# A minibinder on the helical face of a DUF3291 protein

The surface covered in this case is a helical stretch, with neighbouring strands and loops, of a DUF3291 domain-containing protein from a Xanthomonadales bacterium. Against it lies a 64-residue minibinder, which presents two helices and a C-terminal tail.

Target sequence: MYHLAQLNVARMTMPYEDPGMKDFIEALDPVNAAADRSPGFVWRLVSDHCEDPVLVEFEASGWLVNMSLWQDLESLRQFVTSPIHLSIMKRRAEWFAKWPEATMVLWWVEAGHIPAFSEALSRLEWLREHGPGARAFSFARPFEQPVSPVQYAGG

Starting binder: MKRIVFNFSNVPEEDKEEAKRNYKKLMELLDKYEENPSEELEKMIKENMKKLMKYESFEEYFYI

The two are predicted to dock like this:
Amino acid sequence: MYHLAQLNVARMTMPYEDPGMKDFIEALDPVNAAADRSPGFVWRLVSDHCEDPVLVEFEASGWLVNMSLWQDLESLRQFVTSPIHLSIMKRRAEWFAKWPEATMVLWWVEAGHIPAFSEALSRLEWLREHGPGARAFSFARPFEQPVSPVQYAGG
Amino acid sequence: MKRIVFNFSNVPEEDKEEAKRNYKKLMELLDKYEENPSEELEKMIKENMKKLMKYESFEEYFYI
Repeated sequence: MYHLAQLNVARMTMPYEDPGMKDFIEALDPVNAAADRSPGFVWRLVSDHCEDPVLVEFEASGWLVNMSLWQDLESLRQFVTSPIHLSIMKRRAEWFAKWPEATMVLWWVEAGHIPAFSEALSRLEWLREHGPGARAFSFARPFEQPVSPVQYAGG
Repeated sequence: MKRIVFNFSNVPEEDKEEAKRNYKKLMELLDKYEENPSEELEKMIKENMKKLMKYESFEEYFYI
């Protein structure tokens, strides 16, 4: 059994503490609460309490990181197409730069596995280098979860 | 007010006008929803957004 993993990175155009970030920062709790209550939600990264040095360095260089796990692609799709999420997304240019490469990646993890940021980042880098495939993909070119050939007992 | 135009350069030519209509409709629906939320508007927003999510070369607008 697999869960869908999602990583999104966004290049901030100003420091996190800048007053121009206020509307984005104030939207985080309501949007995260909506995600938490969405059917199929499993887990999300709480980066403000993370001790991962790779993540800390990445964020210190001016990137915002969002990572989450979902039961399936449709569950994630239902959340990302919700009005509460889209209302923030349509304003993203106020806070984040356009980026010439992919800034979001999807991949499958075995249920119960929580990916480290370094694993997620390597999936994003794979997508940038090779394009969508079974190892890393996008909403535009989704891939089905792996088949588990040994899941015969109550699985 | 200037419209934010999606970069449609990698949308297949036969799809460009429909994608532009879907984008325009989505922005209008979001404005209406912000003024007067409803389940009908939410359904229409989701339907229009899903049509746009199929374009790989489309700038990714789906991030928190």

The binder's first helix meets the target's Pro83, Leu86 and Lys90. Its second runs past target residues from Glu74 to Met89, and its tail continues toward Asn8 and Lys98.

All structures and binding effects described here are computed, not measured. Each candidate carries mutations in the binder and is compared with the baseline, the best design up to that point.

## Candidate 1: Met49 to Leu, Lys54 to Met

This pair is predicted to weaken affinity. In the baseline, Met49 of the second helix rests against the target's Thr81, Leu86 and Met89, while loop residue Lys54 only grazes target Ala140. Branched leucine may fit less well than flexible methionine, but the candidate has no reliable pose, and neither mutation can be singled out.

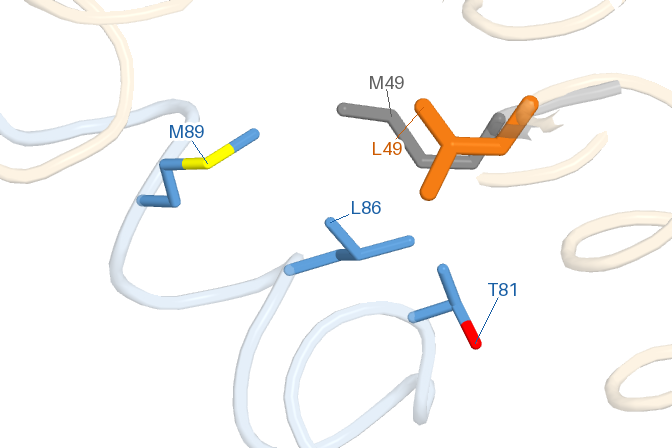
Met49 to Leu, overlaid on the baseline pose near Thr81, Leu86 and Met89; in close-ups the old side chain is gray, the new one orange and target residues blue. Throughout, dashed lines are the polar contacts of just the one model drawn; only those that persist from model to model count as bonds in the text.

## Candidate 2: Met49 to Tyr, Lys50 to Tyr

One would expect this variant to bind more weakly than the baseline. Tyr49 keeps the target's Thr81 and Leu86 but loses Met89. Next along the helix, Tyr50 trades lysine's salt bridge with target Glu74 for hydrogen bonds to Glu74 and Gln78. These apparently fail to make up for what is lost.

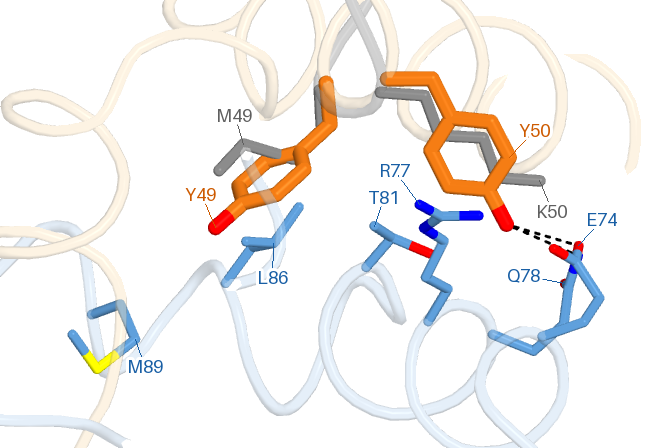
Lys50 to Tyr and Met49 to Tyr, with target Glu74, Arg77, Gln78, Thr81, Leu86 and Met89.

## Candidate 3: Leu30 to Glu, Glu56 to Leu

The computed verdict is a large loss of affinity. Leu30, in the first helix, lies against the target's Leu86 and Lys90, and loop residue Glu56 hydrogen-bonds to target Ser138. The mutations put a charge into a nonpolar contact and remove a hydrogen-bond acceptor. Either could be costly, and no dependable pose emerges to distinguish them.

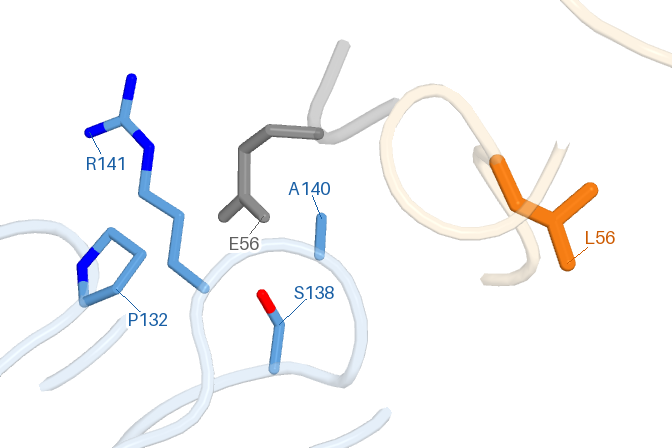
Glu56 to Leu, overlaid on the baseline pose near target Pro132, Ser138, Ala140 and Arg141.

## Candidate 4: Glu56 to His, Glu60 to Ala

Should the binder carry both mutations, its affinity is expected to fall. His56 has no stable contact where glutamate held the target's Ser138 and Ala140. In the tail, Ala60 touches target Phe139, whereas Glu60 only brushed Arg92. The pose also shifts, and the binder's Lys46 loses its hydrogen bonds to target Gln78.

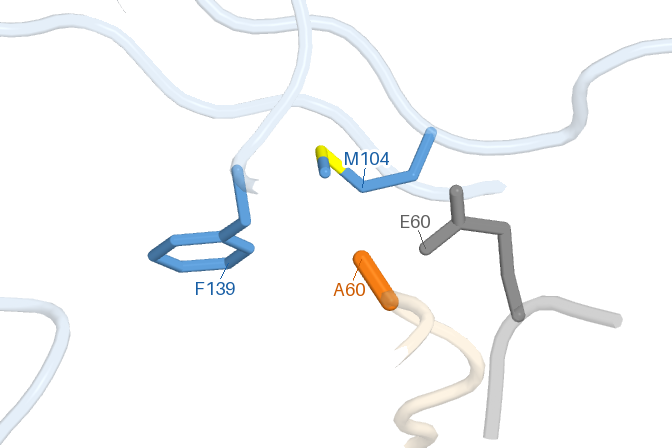
Glu60 to Ala, with target Met104 and Phe139.

## Candidate 5: Met49 to Tyr

On its own, this mutation weakens predicted affinity. It yields no trustworthy pose, but it does show that tyrosine is unfavourable here without any change at Lys50. The target's Thr81, Leu86 and Met89 probably suit a slender, adaptable chain better than a rigid ring.

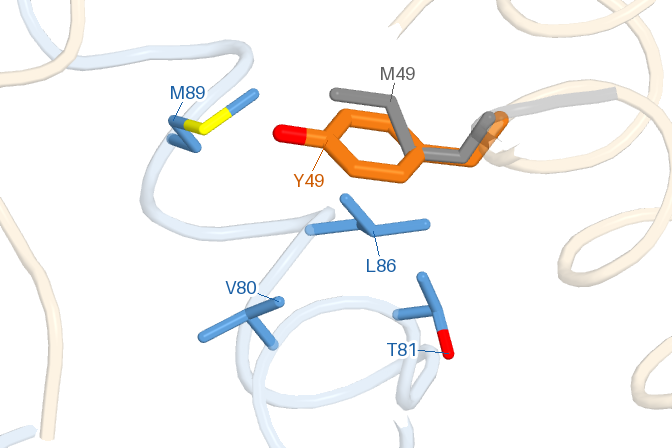
Met49 to Tyr, with target Val80, Thr81, Leu86 and Met89.

## Candidate 6: Met49 to Phe, Met53 to Thr

Weaker binding is expected of this candidate, whose placement is uncertain. Met53, a helical turn beyond Met49, normally leans on the target's Arg77 and Phe139. Threonine is shorter and less suited to a helix, while phenylalanine again puts a ring at position 49. Both are plausible causes.

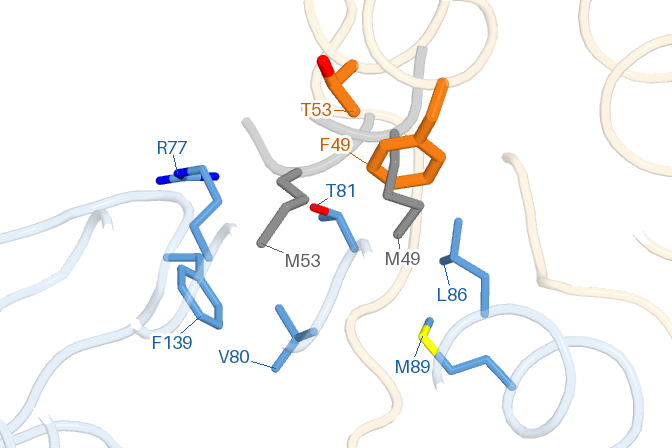
Met49 to Phe and Met53 to Thr, with target Arg77, Val80, Thr81, Leu86, Met89 and Phe139.

## Candidate 7: Leu26 to Tyr, Glu60 to Leu

The model's reading is a probable loss of affinity. Tyr26, in the first helix, settles against target Leu86, which leucine scarcely reached. Leu60 meets the target's Met89 and Phe139 in place of glutamate's glancing contact with Arg92. The interface gains nonpolar packing, so the contacts do not explain the result.

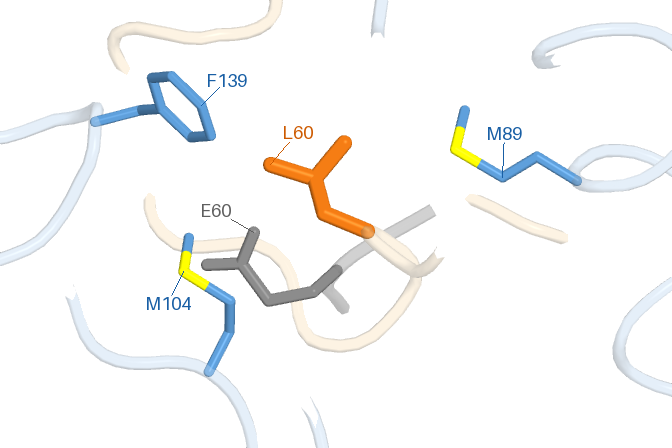
Glu60 to Leu, with the old binder overlaid on the new pose near target Met89, Met104 and Phe139.

## Candidate 8: Asp31 to Leu, Glu42 to Trp

With these mutations, predicted affinity falls sharply. Asp31 in the first helix forms a salt bridge with target Lys90, which leucine cannot do. Glu42 in the second sits against target Pro83, where tryptophan may be too bulky. Without a credible pose, the cost cannot be divided between them.

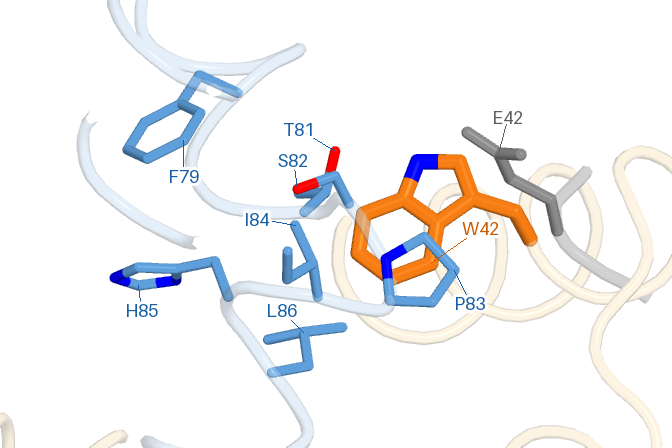
Glu42 to Trp, overlaid on the baseline pose near target Phe79 and Thr81 through Leu86.

## Candidate 9: Tyr33 to Val, Glu59 to Gln

Together these lower the computed affinity. Val33 preserves the first helix's contact with target Pro83. In the tail, Gln59 gives up glutamate's salt bridge to target Lys98 and moves to Met104, Ser138 and the backbone of Phe139. The binder's Arg3 also approaches the like-charged target Lys90, so poorer electrostatics may contribute.

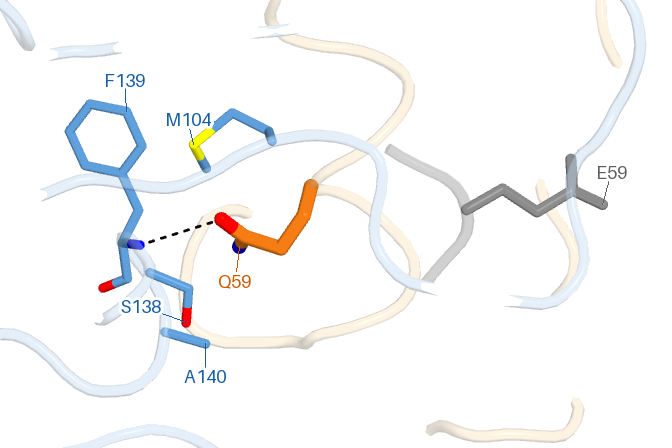
Glu59 to Gln, with the old binder overlaid on the new pose near target Met104, Ser138, Phe139 and Ala140.

## Candidate 10: Glu42 to Gln

One would expect a looser complex from this variant. Glutamine is about the size of the glutamate that touches target Pro83, which suggests that the charge matters. However, Glu42 has no salt bridge to the target and the candidate has no well-defined pose, so the contacts leave the cause open.

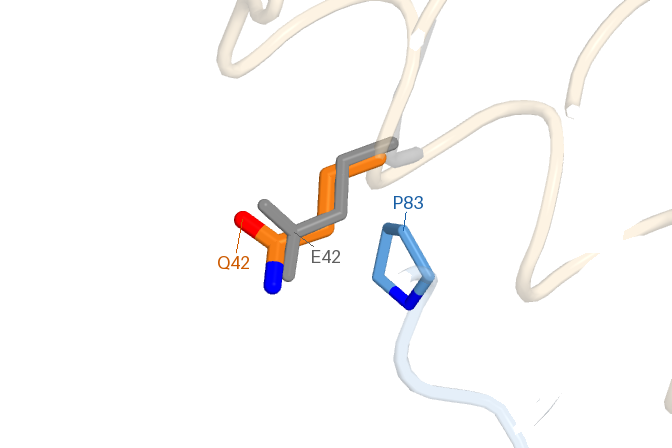
Glu42 to Gln, with target Pro83.

## Candidate 11: Glu56 to Gly

The prediction here is a loss of affinity. Glycine surrenders the hydrogen bond to target Ser138 and the contact with Ala140. As in candidate 4, the binder's Lys46 also lets go of target Gln78 and Thr81, suggesting that this loop position influences how the second helix sits.

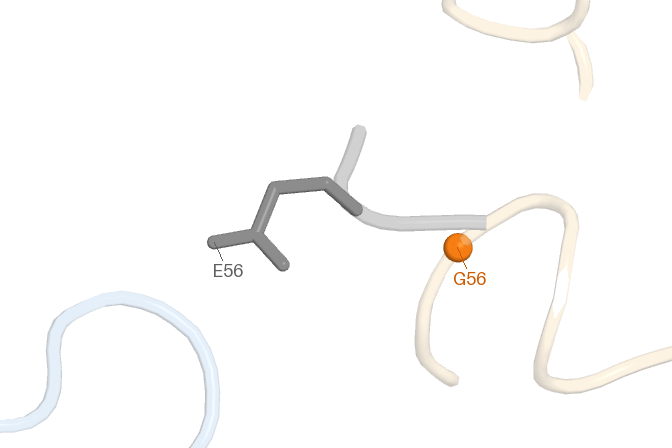
Glu56 to Gly, with the old binder overlaid on the new pose and no target residue close enough to draw.

## Candidate 12: Glu56 to Asp

Should the binder carry aspartate here, its affinity is expected to rise. Asp56 loses the bond to target Ser138 and only skims Ala140, so the gain probably arises elsewhere. The binder's Glu60 now hydrogen-bonds to the backbone of target Trp99, while its Ile4 and Phe62 reach target Leu86 and Ala10, respectively. A shorter acid may reposition the tail while keeping a charge that leucine, histidine and glycine lack. This candidate becomes the baseline.

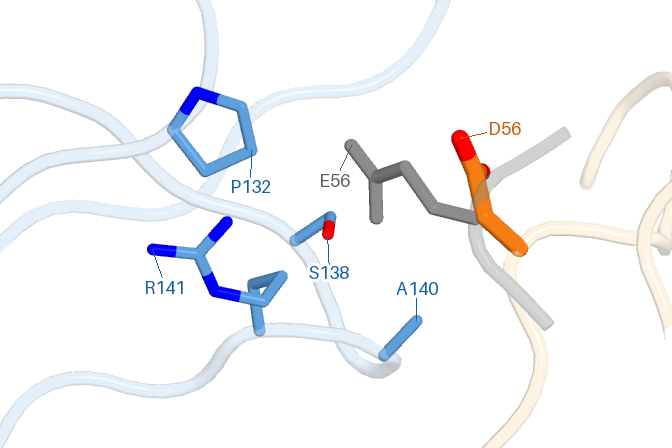
Glu56 to Asp, with target Pro132, Ser138, Ala140 and Arg141.

## Candidate 13: Glu60 to Gln, Tyr63 to Phe

These tail mutations improve predicted affinity. Gln60 keeps the bond to target Trp99 and exchanges a salt bridge with Arg92 for a hydrogen bond from its own backbone. In the current baseline, Tyr63 hydrogen-bonds to the target's Asn66, Ser68 and Trp70. Phe63 instead nestles among target Phe24, Ile88, Arg92 and Phe96, a largely nonpolar setting that should suit a ring without a hydroxyl.

The backbones of binder Phe63 and Phe62 also bond to target His85 and Asn8, respectively. Neither mutation is tested alone, and both carry forward into the baseline.

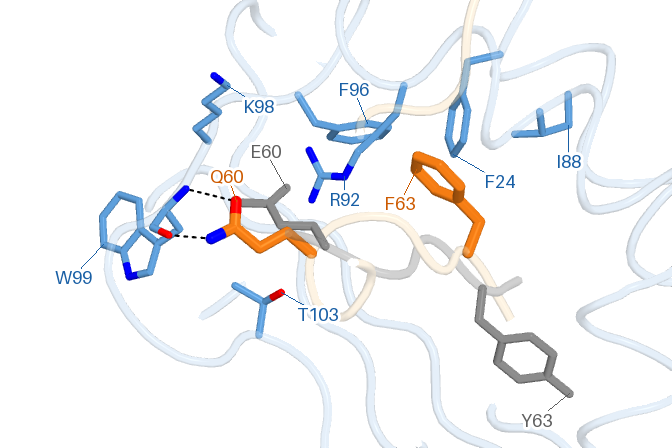
Tyr63 to Phe and Glu60 to Gln, with target Phe24, Ile88, Arg92, Phe96, Lys98, Trp99 and Thr103.

## Candidate 14: Lys2 to Glu, Gln60 to Ser

This variant is expected to bind less tightly than the baseline. Near the N-terminus, Glu2 brings a negative charge close to target Glu94, where repulsion is likely. Ser60 hydrogen-bonds to the target's Arg92 and Thr103 but loses Trp99. The pose shifts, and the salt bridge from binder Asp31 to target Lys90 breaks.

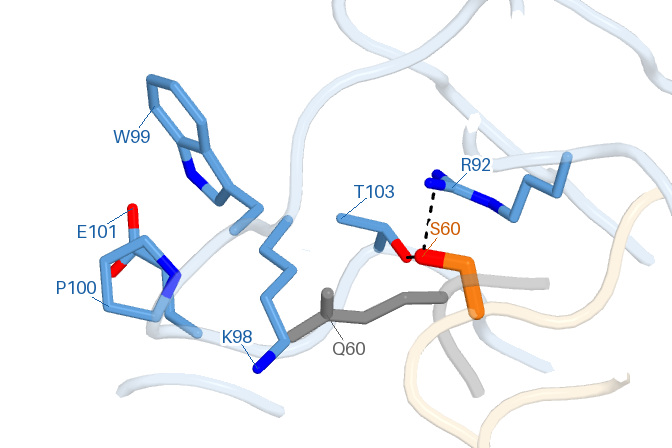
Gln60 to Ser, with target Arg92, Lys98, Trp99, Pro100, Glu101 and Thr103.

## Candidate 15: Lys24 to Glu, Ile45 to Val

The calculation points to a gain in affinity. Position 24, in the first helix, has no lasting target contact before or after. Val45, in the second, sits against target Pro83, which isoleucine now only grazes. The binder's Leu30 gains target Pro83 and Lys90, and its Glu34 bonds to target Ser87. The smaller valine may let the helices seat better, though the charge reversal could also contribute. Both mutations join the baseline.

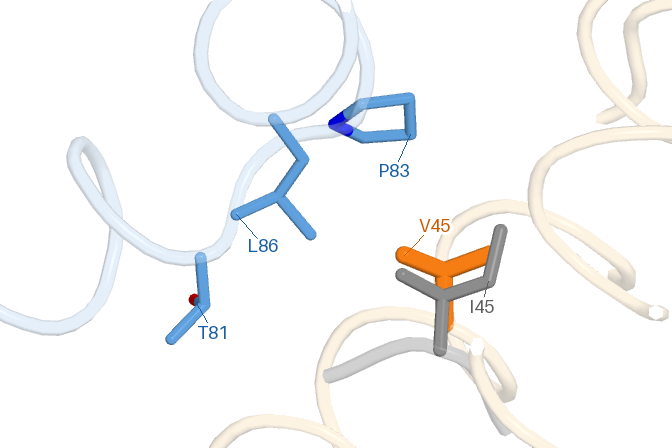
Ile45 to Val, with target Thr81, Pro83 and Leu86.

## Candidate 16: Met49 to Leu, Glu59 to Ile

With this pair in place, modelled affinity drops steeply. Leu49 retains the target's Thr81 and Leu86 but, like tyrosine earlier, misses Met89. Glu59 by now hydrogen-bonds to target Ser138, and isoleucine finds no steady partner in its place. The helix and tail each lose a hold, and either loss may dominate.

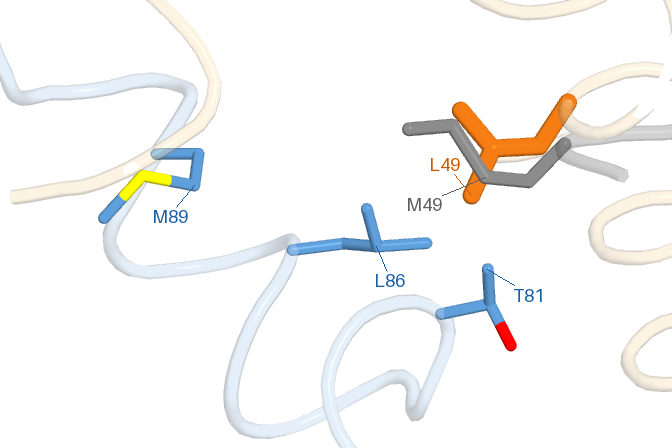
Met49 to Leu, with target Thr81, Leu86 and Met89.

## Candidate 17: Arg3 to Leu

This single mutation greatly weakens predicted affinity. Leu3, in the N-terminal loop, lies against target Lys90, which arginine hardly touched. Yet the binder's Lys2, Ile4 and Met49 lose the target's Lys90, Leu86 and Met89, respectively. Arginine may therefore matter mainly for positioning its neighbours.

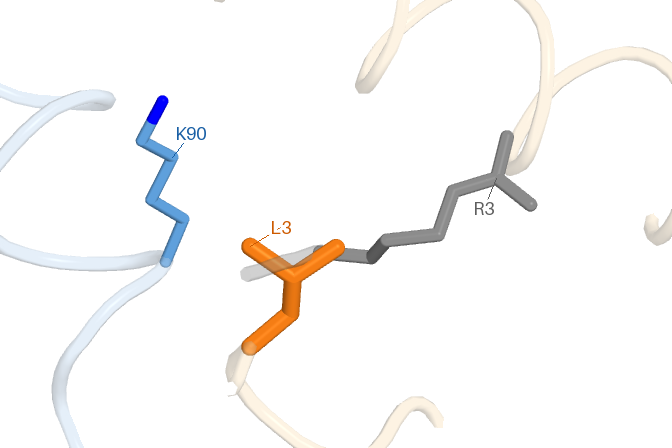
Arg3 to Leu, with target Lys90.

## Candidate 18: Asp56 to Ala, Tyr61 to Phe

One would expect much weaker binding from this variant. Ala56 skirts target Ala140 as aspartate did, but lacks the charge. In the tail, Phe61 leaves tyrosine's place against target Arg92 and only brushes Met89. The binder's Met49 also loses target Met89, and its Lys46 loses the backbone of target Gln78. Either mutation could be responsible.

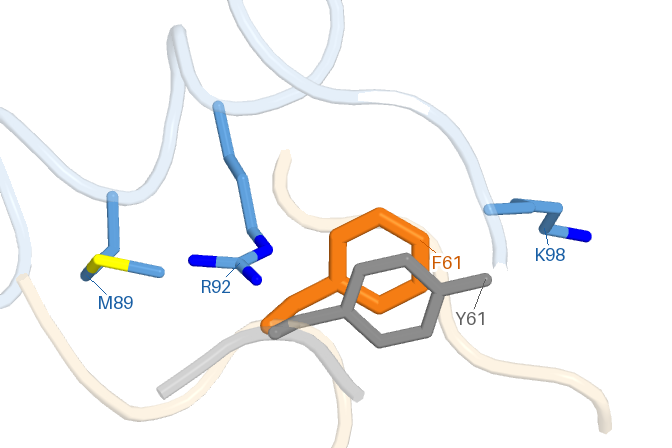
Tyr61 to Phe, with target Met89, Arg92 and Lys98.

## What the target asks of a binder

The best design is candidate 15, which combines Lys24 to Glu, Ile45 to Val, Glu56 to Asp, Glu60 to Gln and Tyr63 to Phe. It is predicted to bind far better than the starting design, with a confidently modelled interface.

Final binder: MKRIVFNFSNVPEEDKEEAKRNYEKLMELLDKYEENPSEELEKMVKENMKKLMKYDSFEQYFFI

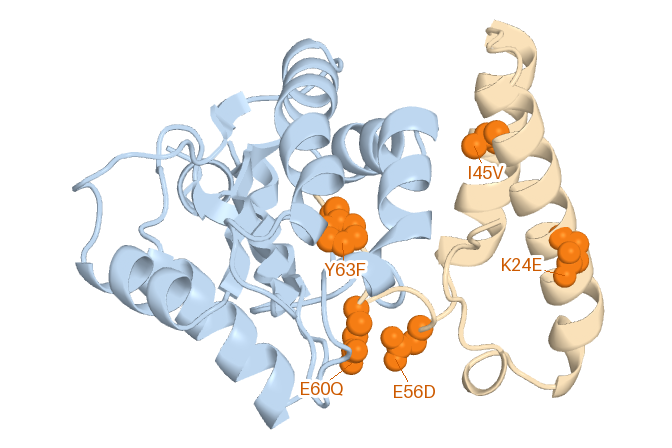
The whole final complex, with the target pale blue, the binder pale orange and the side chains that differ from the start shown as orange spheres.

The predictions favor nonpolar cover for the target's Pro83, Leu86 and Met89, supplied by binder Ile4, Leu30, Val45 and Met49. Methionine is preferred at position 49, where every candidate with a replacement fares worse, although only tyrosine is tested alone. Polar partners surround this core: binder Asp31 and Glu34 pair with target Lys90, Lys50 with target Glu74, and Lys46 with target Gln78.

Beyond the helices, the predictions favor a short acid at binder position 56, followed by a tail that mixes hydrogen bonds with aromatic packing. There Glu59 and Gln60 bond to the target's Ser138 and Trp99, Tyr61 rests on its Arg92, and Phe62 and Phe63 cover its Met89, Phe139, Ile88 and Phe96.

The predictions argue against a ring at binder position 49, an uncharged residue at 42 or 56, and leucine in place of Arg3. More tentatively, they discourage like charges near the target's Lys90 or Glu94. They also give little support to adding nonpolar contacts for their own sake, especially where the new contact displaces existing ones.